A tryptophan on an exposed strand marks this site on a condensation domain-containing protein from Streptomyces bicolor. The starting design, a 74-residue minibinder, pairs a strand with it and lays its second helix across the adjoining hydrophobic surface.

Target sequence, possibly one domain of the protein: MRALGEHAATGEFAQWAVVAAPPGLELEVLATGLGAVLDTHAVLRARVGQEATLVVGESGPAAGTLVTRVDAAGGDLDEAAGRAARAAVRRLDPSAGVMVRAVWVDAGPDRVGRLVLVAHHLVVDGVSWRILLP

Starting binder: DNEELDALKAYYEELKEKEDGKFSPAEIVILIIQIVLLAMFTDDEEVFEELEELYEELMEENGLERYAEFGYSN

Co-folded model of the target and the binder:
Amino acid sequence: MRALGEHAATGEFAQWAVVAAPPGLELEVLATGLGAVLDTHAVLRARVGQEATLVVGESGPAAGTLVTRVDAAGGDLDEAAGRAARAAVRRLDPSAGVMVRAVWVDAGPDRVGRLVLVAHHLVVDGVSWRILLP
Amino acid sequence: DNEELDALKAYYEELKEKEDGKFSPAEIVILIIQIVLLAMFTDDEEVFEELEELYEELMEENGLERYAEFGYSN
Repeated sequence: MRALGEHAATGEFAQWAVVAAPPGLELEVLATGLGAVLDTHAVLRARVGQEATLVVGESGPAAGTLVTRVDAAGGDLDEAAGRAARAAVRRLDPSAGVMVRAVWVDAGPDRVGRLVLVAHHLVVDGVSWRILLP
Repeated sequence: DNEELDALKAYYEELKEKEDGKFSPAEIVILIIQIVLLAMFTDDEEVFEELEELYEELMEENGLERYAEFGYSN
């Protein structure tokens, strides 16, 4: 048995990352940025069809529906980011083509916040990327 | 030998040479999203290390805290 258990372990449905977010990041800016990435990488707009196949259509969910702001000013950023990541993973919907979500954990205008990015495991494997040019 | 990493580095260098020398908020977000997603997808340790270096440079040049955690959820 090769190391399939480590990477194909049951119960893993998504990967996530939490990184620093610029203070005063706006939800519109996040949606624009995510939208540009989705426009470039069609597999991120894929949906799961019958027999667990990936189906890539001409369109997917609007990027504005894939981003969320969480108000964490005056709170614990690590706890807020953890809750946001878990909630975002639960809101992935492969059948509807919701394969990626982003959450801006807003720490207020004077603090660096968090950006939470979640991606369904199916789009992580075998993804071919092209770099977005503005 | 990673085409996606090479393209990302080229895009980053192009942005650094813009007229005003500043990254717009959207450009920073696009770069962050691409760096992070490529880091999630790669199983090549050299590629991952180069992405970490690129992330750290992006954060430092824009005066942002260097913070990154990765994980799996079930």

All structures and binding changes here are computed predictions, not measurements. Each mutant is built on the running best, and every replacement is in the binder.

## Position 40

The first mutant has phenylalanine in place of Met40, a second-helix residue resting on target Gln15, Trp16, Ala17 and Leu117. Assuming the binder acquires it, the complex is predicted to be more stable, and this mutant becomes the running best. The ring keeps the contacts with target Gln15 through Ala17 and trades Leu117 for Ala119 and Val124, probably filling the hollow more completely. Binder Tyr55 also gains a hydrogen bond to the target Ala20 backbone.

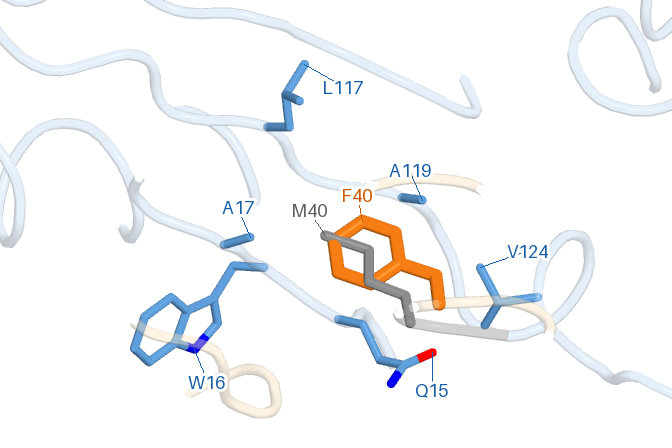
Phenylalanine (orange) in place of Met40 (gray), with target Gln15, Trp16, Ala17, Leu117, Ala119 and Val124 in blue. Throughout, dashed lines are the polar contacts of just the one model drawn; only those that persist from model to model count as bonds in the text.

## Positions 32, 43, 59 and 71

This mutant has threonine in place of Ile32, alanine in place of Asp43, serine in place of Met59 and methionine in place of Gly71. Only Gly71 has a substantial contact, a backbone hydrogen bond with target Trp16. The variant is thought to leave the binder less able to bind. Met71 keeps that bond and leans on the tryptophan, while binder Ser73 loses its packing against target Ala14. The strand may be crowded, though no replacement is isolated.

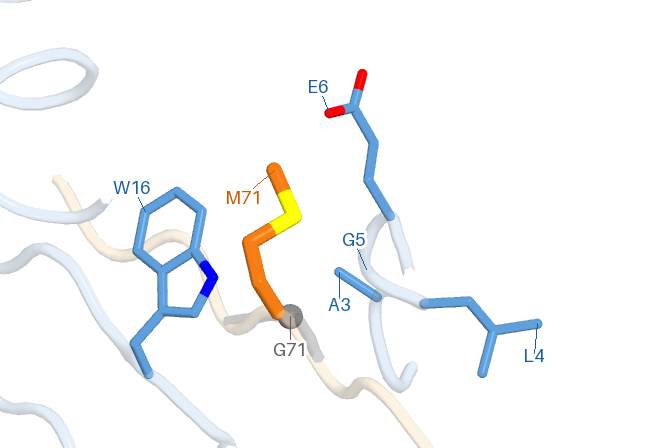
Methionine in place of Gly71, with target Trp16 and Ala3 through Glu6.

## Isoleucine at 40

Isoleucine goes in place of Phe40, which reaches from the target strand to Ala119 and Val124. In predicted binding, this makes the binder inferior to the running best. Ile40 misses target Ala119, and binder Tyr55 loses its hydrogen bond. Despite new contacts elsewhere, the shorter, branched side chain seems to underfill the hollow.

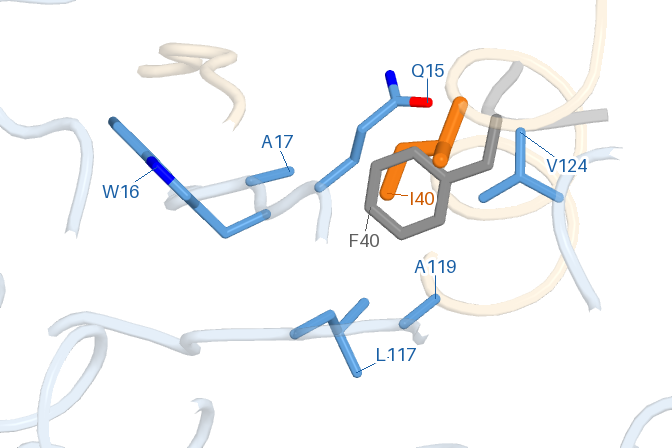
Isoleucine in place of Phe40, with target Trp16, Ala119 and Val124.

## Position 43

Consider glutamate in place of Asp43, a loop residue with no lasting target contact. Predicted affinity is neither clearly raised nor lowered, so Asp43 stays. The glutamate also remains clear of the target and keeps the same charge, which likely explains the tie.

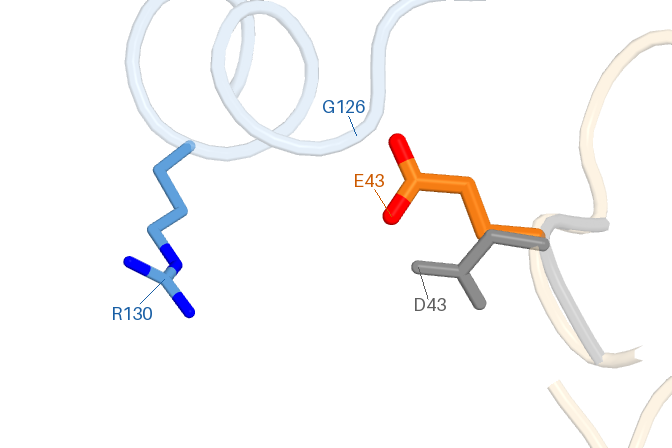
Glutamate in place of Asp43, with target Gly126 and Arg130.

## Positions 29, 67 and 69

Here phenylalanine stands in place of Val29, valine in place of Tyr67 and isoleucine in place of Glu69. Val29 touches target Leu25 and Leu30. On the binder strand, Tyr67 covers target Val18, Val19 and Arg114, and Glu69 meets target Trp16. The predicted consequence is greatly weakened binding. Phe29 trades target Leu30 for Ala21, Pro22 and Leu115, while Val67 loses its packing against both target valines, although backbone pairing survives. Excess bulk at 29, lost coverage at 67 or both could be responsible.

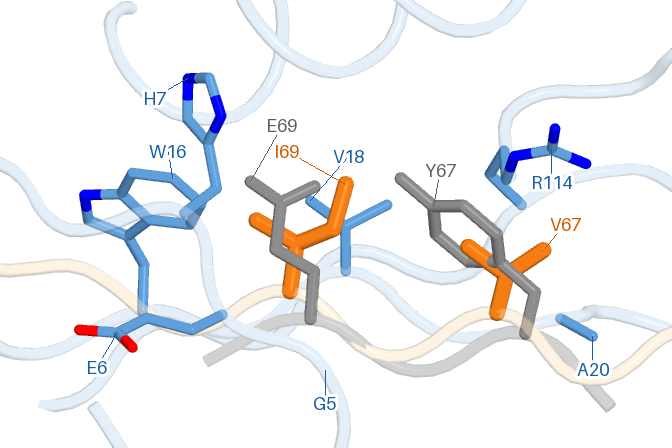
Valine in place of Tyr67 and isoleucine in place of Glu69, with target Trp16, Val18, Ala20 and Arg114.

## Position 52

Next comes arginine in place of Glu52, a third-helix residue outside the interface. Relative to the running best, modelled binding persists about unchanged, and the mutant is set aside. Arg52 finds no target partner either, so reversing the charge probably matters little.

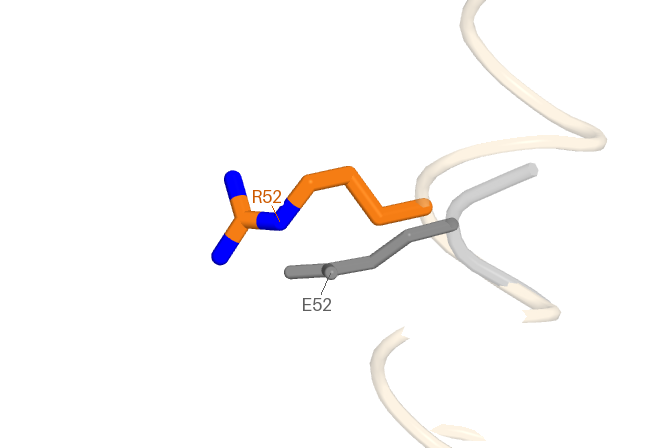
Arginine in place of Glu52, with no target residue close enough to draw.

## Positions 40, 41, 67 and 71

The replacements are methionine in place of Phe40, leucine in place of Phe41, phenylalanine in place of Tyr67 and serine in place of Gly71. Phe40 fills the hollow, Phe41 touches target Leu44, Val123, Val124 and Trp129, and the other two pair with the target strand. With these, the complex is expected to be less stable. Met40 misses target Ala119, Leu41 retains only target Val124, and Phe67 loses the backbone bond to target Ala20. Undoing the earlier gain at 40 plausibly contributes.

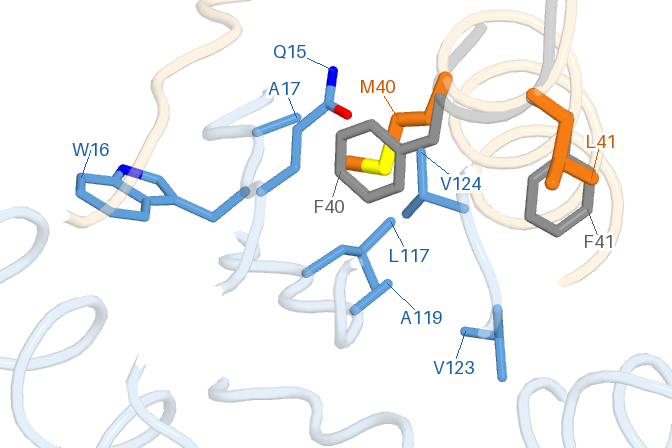
Methionine in place of Phe40 and leucine in place of Phe41, with target Trp16, Ala119, Val123 and Val124.

## Positions 30, 65, 69 and 71

This mutant carries methionine in place of Ile30, arginine in place of Glu65, and aspartate in place of both Glu69 and Gly71. Ile30 touches target Gly33, Glu65 forms a salt bridge with target Arg114, and the strand residues pair with target Val18 and Trp16. The variant is predicted to bind less well. The binder shifts, the salt bridge disappears, and Asp71 takes over the bond to target Val18. Disturbed strand pairing and lost charge attraction probably outweigh Met30's added contact with target Ala36.

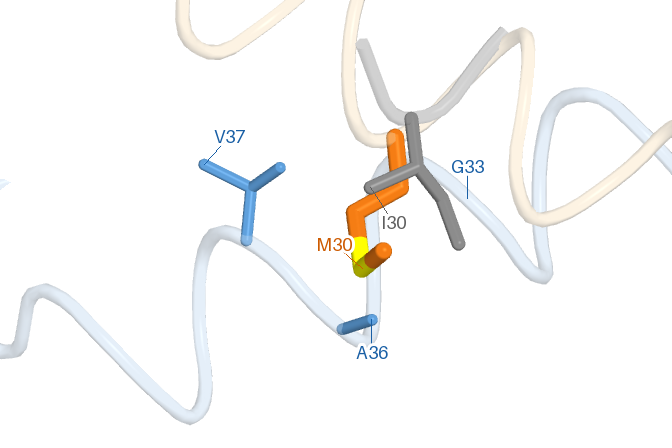
Methionine in place of Ile30, with target Gly33, Ala36 and Val37.

## Positions 52, 68, 72 and 73

Arginine in place of Glu52 now joins methionine in place of Ala68, serine in place of Tyr72 and alanine in place of Ser73. Ala68 grazes target Val18 and Val19, Tyr72 lies against target Gln15, and Ser73 meets target Ala14 and Val89. In modelled binding, this mutant is superior to the running best, and all four replacements carry forward. Met68 settles onto target Val19, binder Val36 reaches target Ala17, and positions 72 and 73 keep their backbone bonds. Added hydrophobic packing may explain the gain, but no single replacement can be credited.

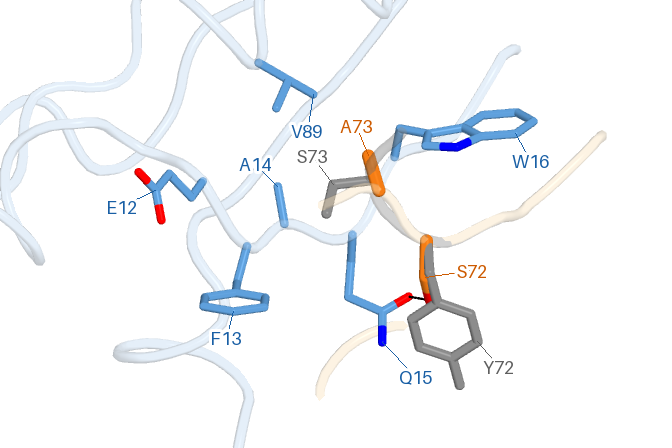
Alanine in place of Ser73 and serine in place of Tyr72, with target Ala14, Gln15, Trp16 and Val89.

## Position 41

Consider alanine in place of Phe41, which in the running best touches only target Val124. Computed affinity stays about level, and the replacement is not kept. Alanine still reaches that valine, suggesting that the ring is dispensable here.

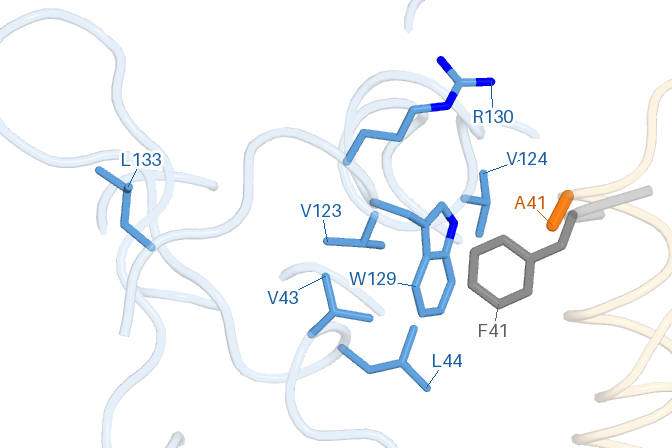
Alanine in place of Phe41, with target Leu44, Val124 and Trp129.

## Positions 18, 34 and 50

This mutant has glutamate in place of Lys18, lysine in place of Gln34 and glycine in place of Glu50. Only Gln34 approaches the target, brushing its Val37 and His41. The expected consequence is preserved binding, so the running best stands. Lys34 makes only glancing contact and the others nothing steady, so these replacements seem peripheral.

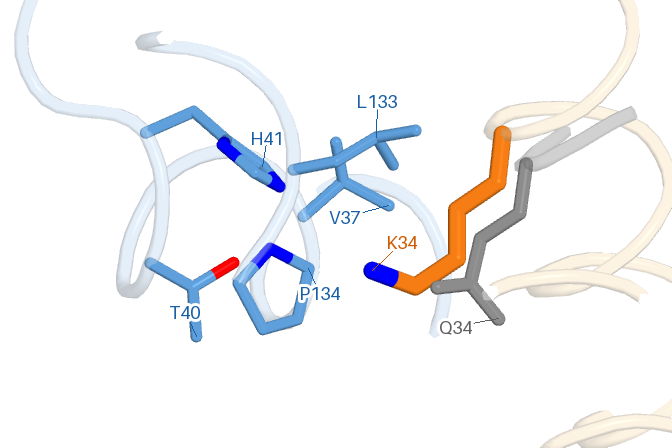
Lysine in place of Gln34, with target Val37, Thr40 and His41.

## Positions 28, 41, 69 and 70

Leucine goes in place of Ile28, isoleucine in place of Phe41, serine in place of Glu69 and tyrosine in place of Phe70. The old residues meet target Pro22, Val124, Val18 and Ala17, respectively. Relative to the running best, predicted binding deteriorates. Leu28 leaves the proline, Tyr70 only skims the target strand, and binder Tyr55 and Tyr67 lose their hydrogen bonds to target Ala20. Looser seating along the strand is a plausible cause.

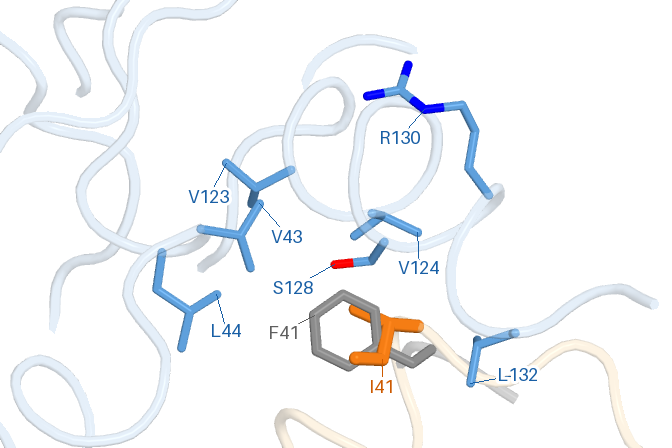
Isoleucine in place of Phe41, with target Leu44, Val123 and Val124.

## Positions 32, 40, 55 and 70

The replacements are proline in place of Ile32, tryptophan in place of Phe40, lysine in place of Tyr55 and leucine in place of Phe70. Ile32 and Tyr55 touch target Val19, while both phenylalanines meet target Ala17. If the binder acquires all four, the complex is predicted to be far less stable. No reliable bound arrangement emerges, so contacts cannot explain the result. Proline may disrupt the helix, and tryptophan may overfill the hollow.

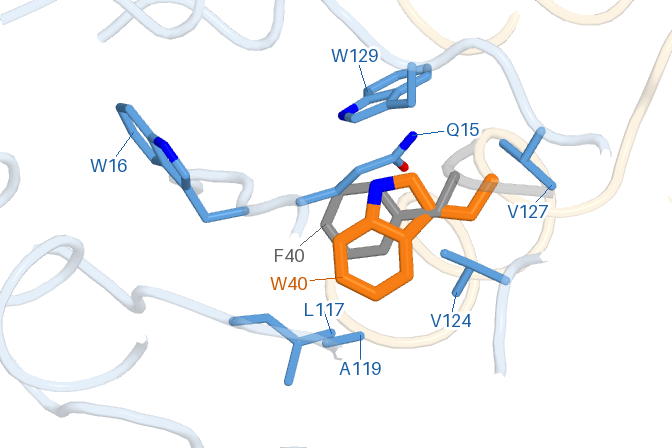
Tryptophan in place of Phe40, with target Trp16, Leu117, Ala119 and Val124.

## Positions 29, 40 and 67

Tyrosine stands in place of Val29, methionine in place of Phe40 and valine in place of Tyr67. The old residues cover target Leu25 and Leu30, the hollow, and target Val18, Val19 and Arg114, respectively. This variant is expected to leave the binder much less able to bind. Tyr29 leaves target Leu30 and hydrogen-bonds to the Pro22 backbone, Met40 misses target Ala119, and Val67 loses target Val18. A ring at 29 with valine at 67 again accompanies a large loss, but their effects cannot be separated.

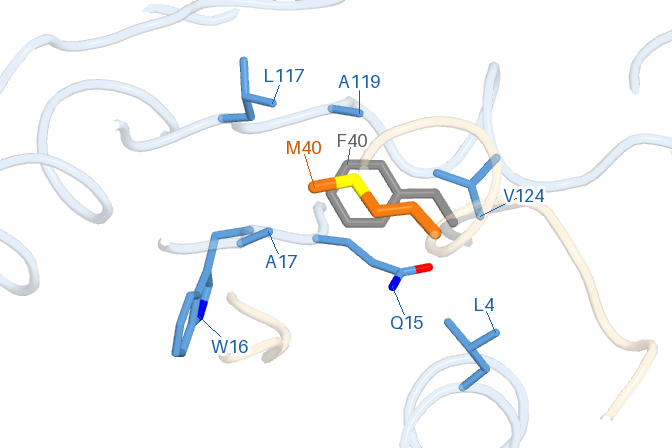
Methionine in place of Phe40, with target Gln15, Trp16, Ala17 and Leu117.

## Positions 28, 40, 64 and 72

This mutant has valine in place of Ile28, lysine in place of Phe40, valine in place of Leu64 and asparagine in place of Ser72. Ile28 and Leu64 touch target Pro22, Phe40 occupies the hollow, and Ser72 hydrogen-bonds with target Trp16. In computed binding, the result is inferior to the running best. Both valines still reach the proline, but Lys40 keeps only target Gln15 and Asn72 loses the hydrogen bond. A charge probably suits the nonpolar hollow poorly.

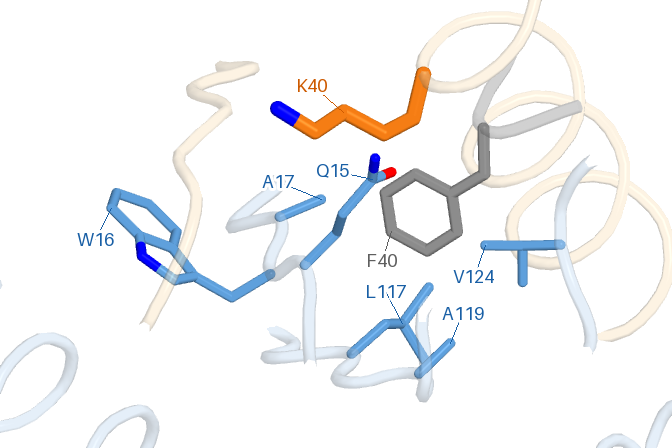
Lysine in place of Phe40, with target Gln15, Trp16, Ala119 and Val124.

## Positions 32, 41 and 46

Consider threonine in place of Ile32, alanine in place of Phe41 and aspartate in place of Glu46. Ile32 touches target Val19, Phe41 touches target Val124, and Glu46 has no steady partner. Predicted affinity is raised, and all three are kept. Thr32 stays on target Val19, Ala41 now meets target Trp129, and Asp46 remains outside the interface. These contacts do not readily explain the gain, and alanine at 41 alone makes little difference.

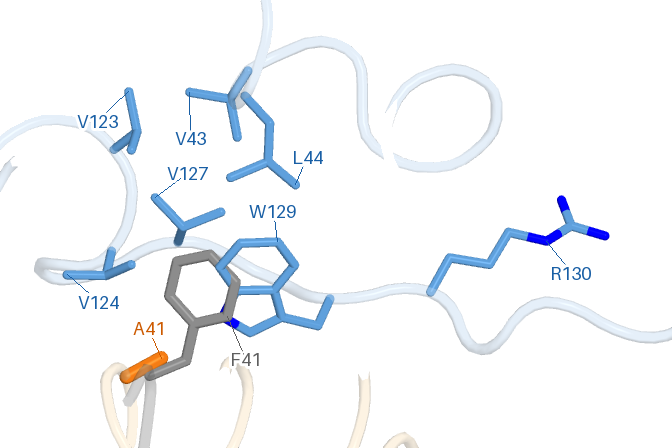
Alanine in place of Phe41, with target Val124, Val127 and Trp129.

## What the predictions favor

That last mutant is the overall best, with far better predicted binding than the start. It carries Thr32, Phe40, Ala41, Asp46, Arg52, Met68, Ser72 and Ala73.

Final binder: DNEELDALKAYYEELKEKEDGKFSPAEIVILTIQIVLLAFATDDEDVFEELRELYEELMEENGLERYMEFGSAN

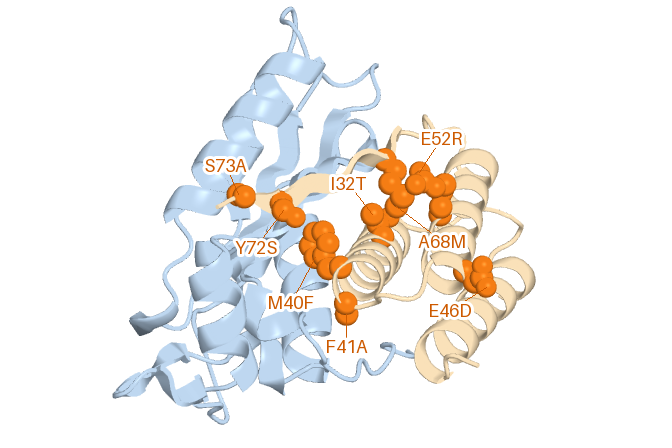
The final complex, with the target pale blue, the binder pale orange and side chains that differ from the start as orange spheres.

The clearest preference is phenylalanine at binder position 40, between target Trp16, Ala119 and Val124, where it beats methionine and isoleucine in single replacements. The predictions also favor unbroken backbone pairing along binder residues 67 to 73. Evidence from combined replacements points to Tyr67, Met68 and Phe70 covering the target strand, glycine at 71, compact valine at 29, Tyr55 bonding to target Ala20, and acidic Glu65 facing target Arg114.

Binder position 41 needs no ring, and 43 and 52 tolerate the replacements tried. The features to avoid, each seen only alongside other changes, are lysine or tryptophan at 40, an aromatic ring at 29, valine at 67, proline within the second helix, and replacements that shift the strand pairing.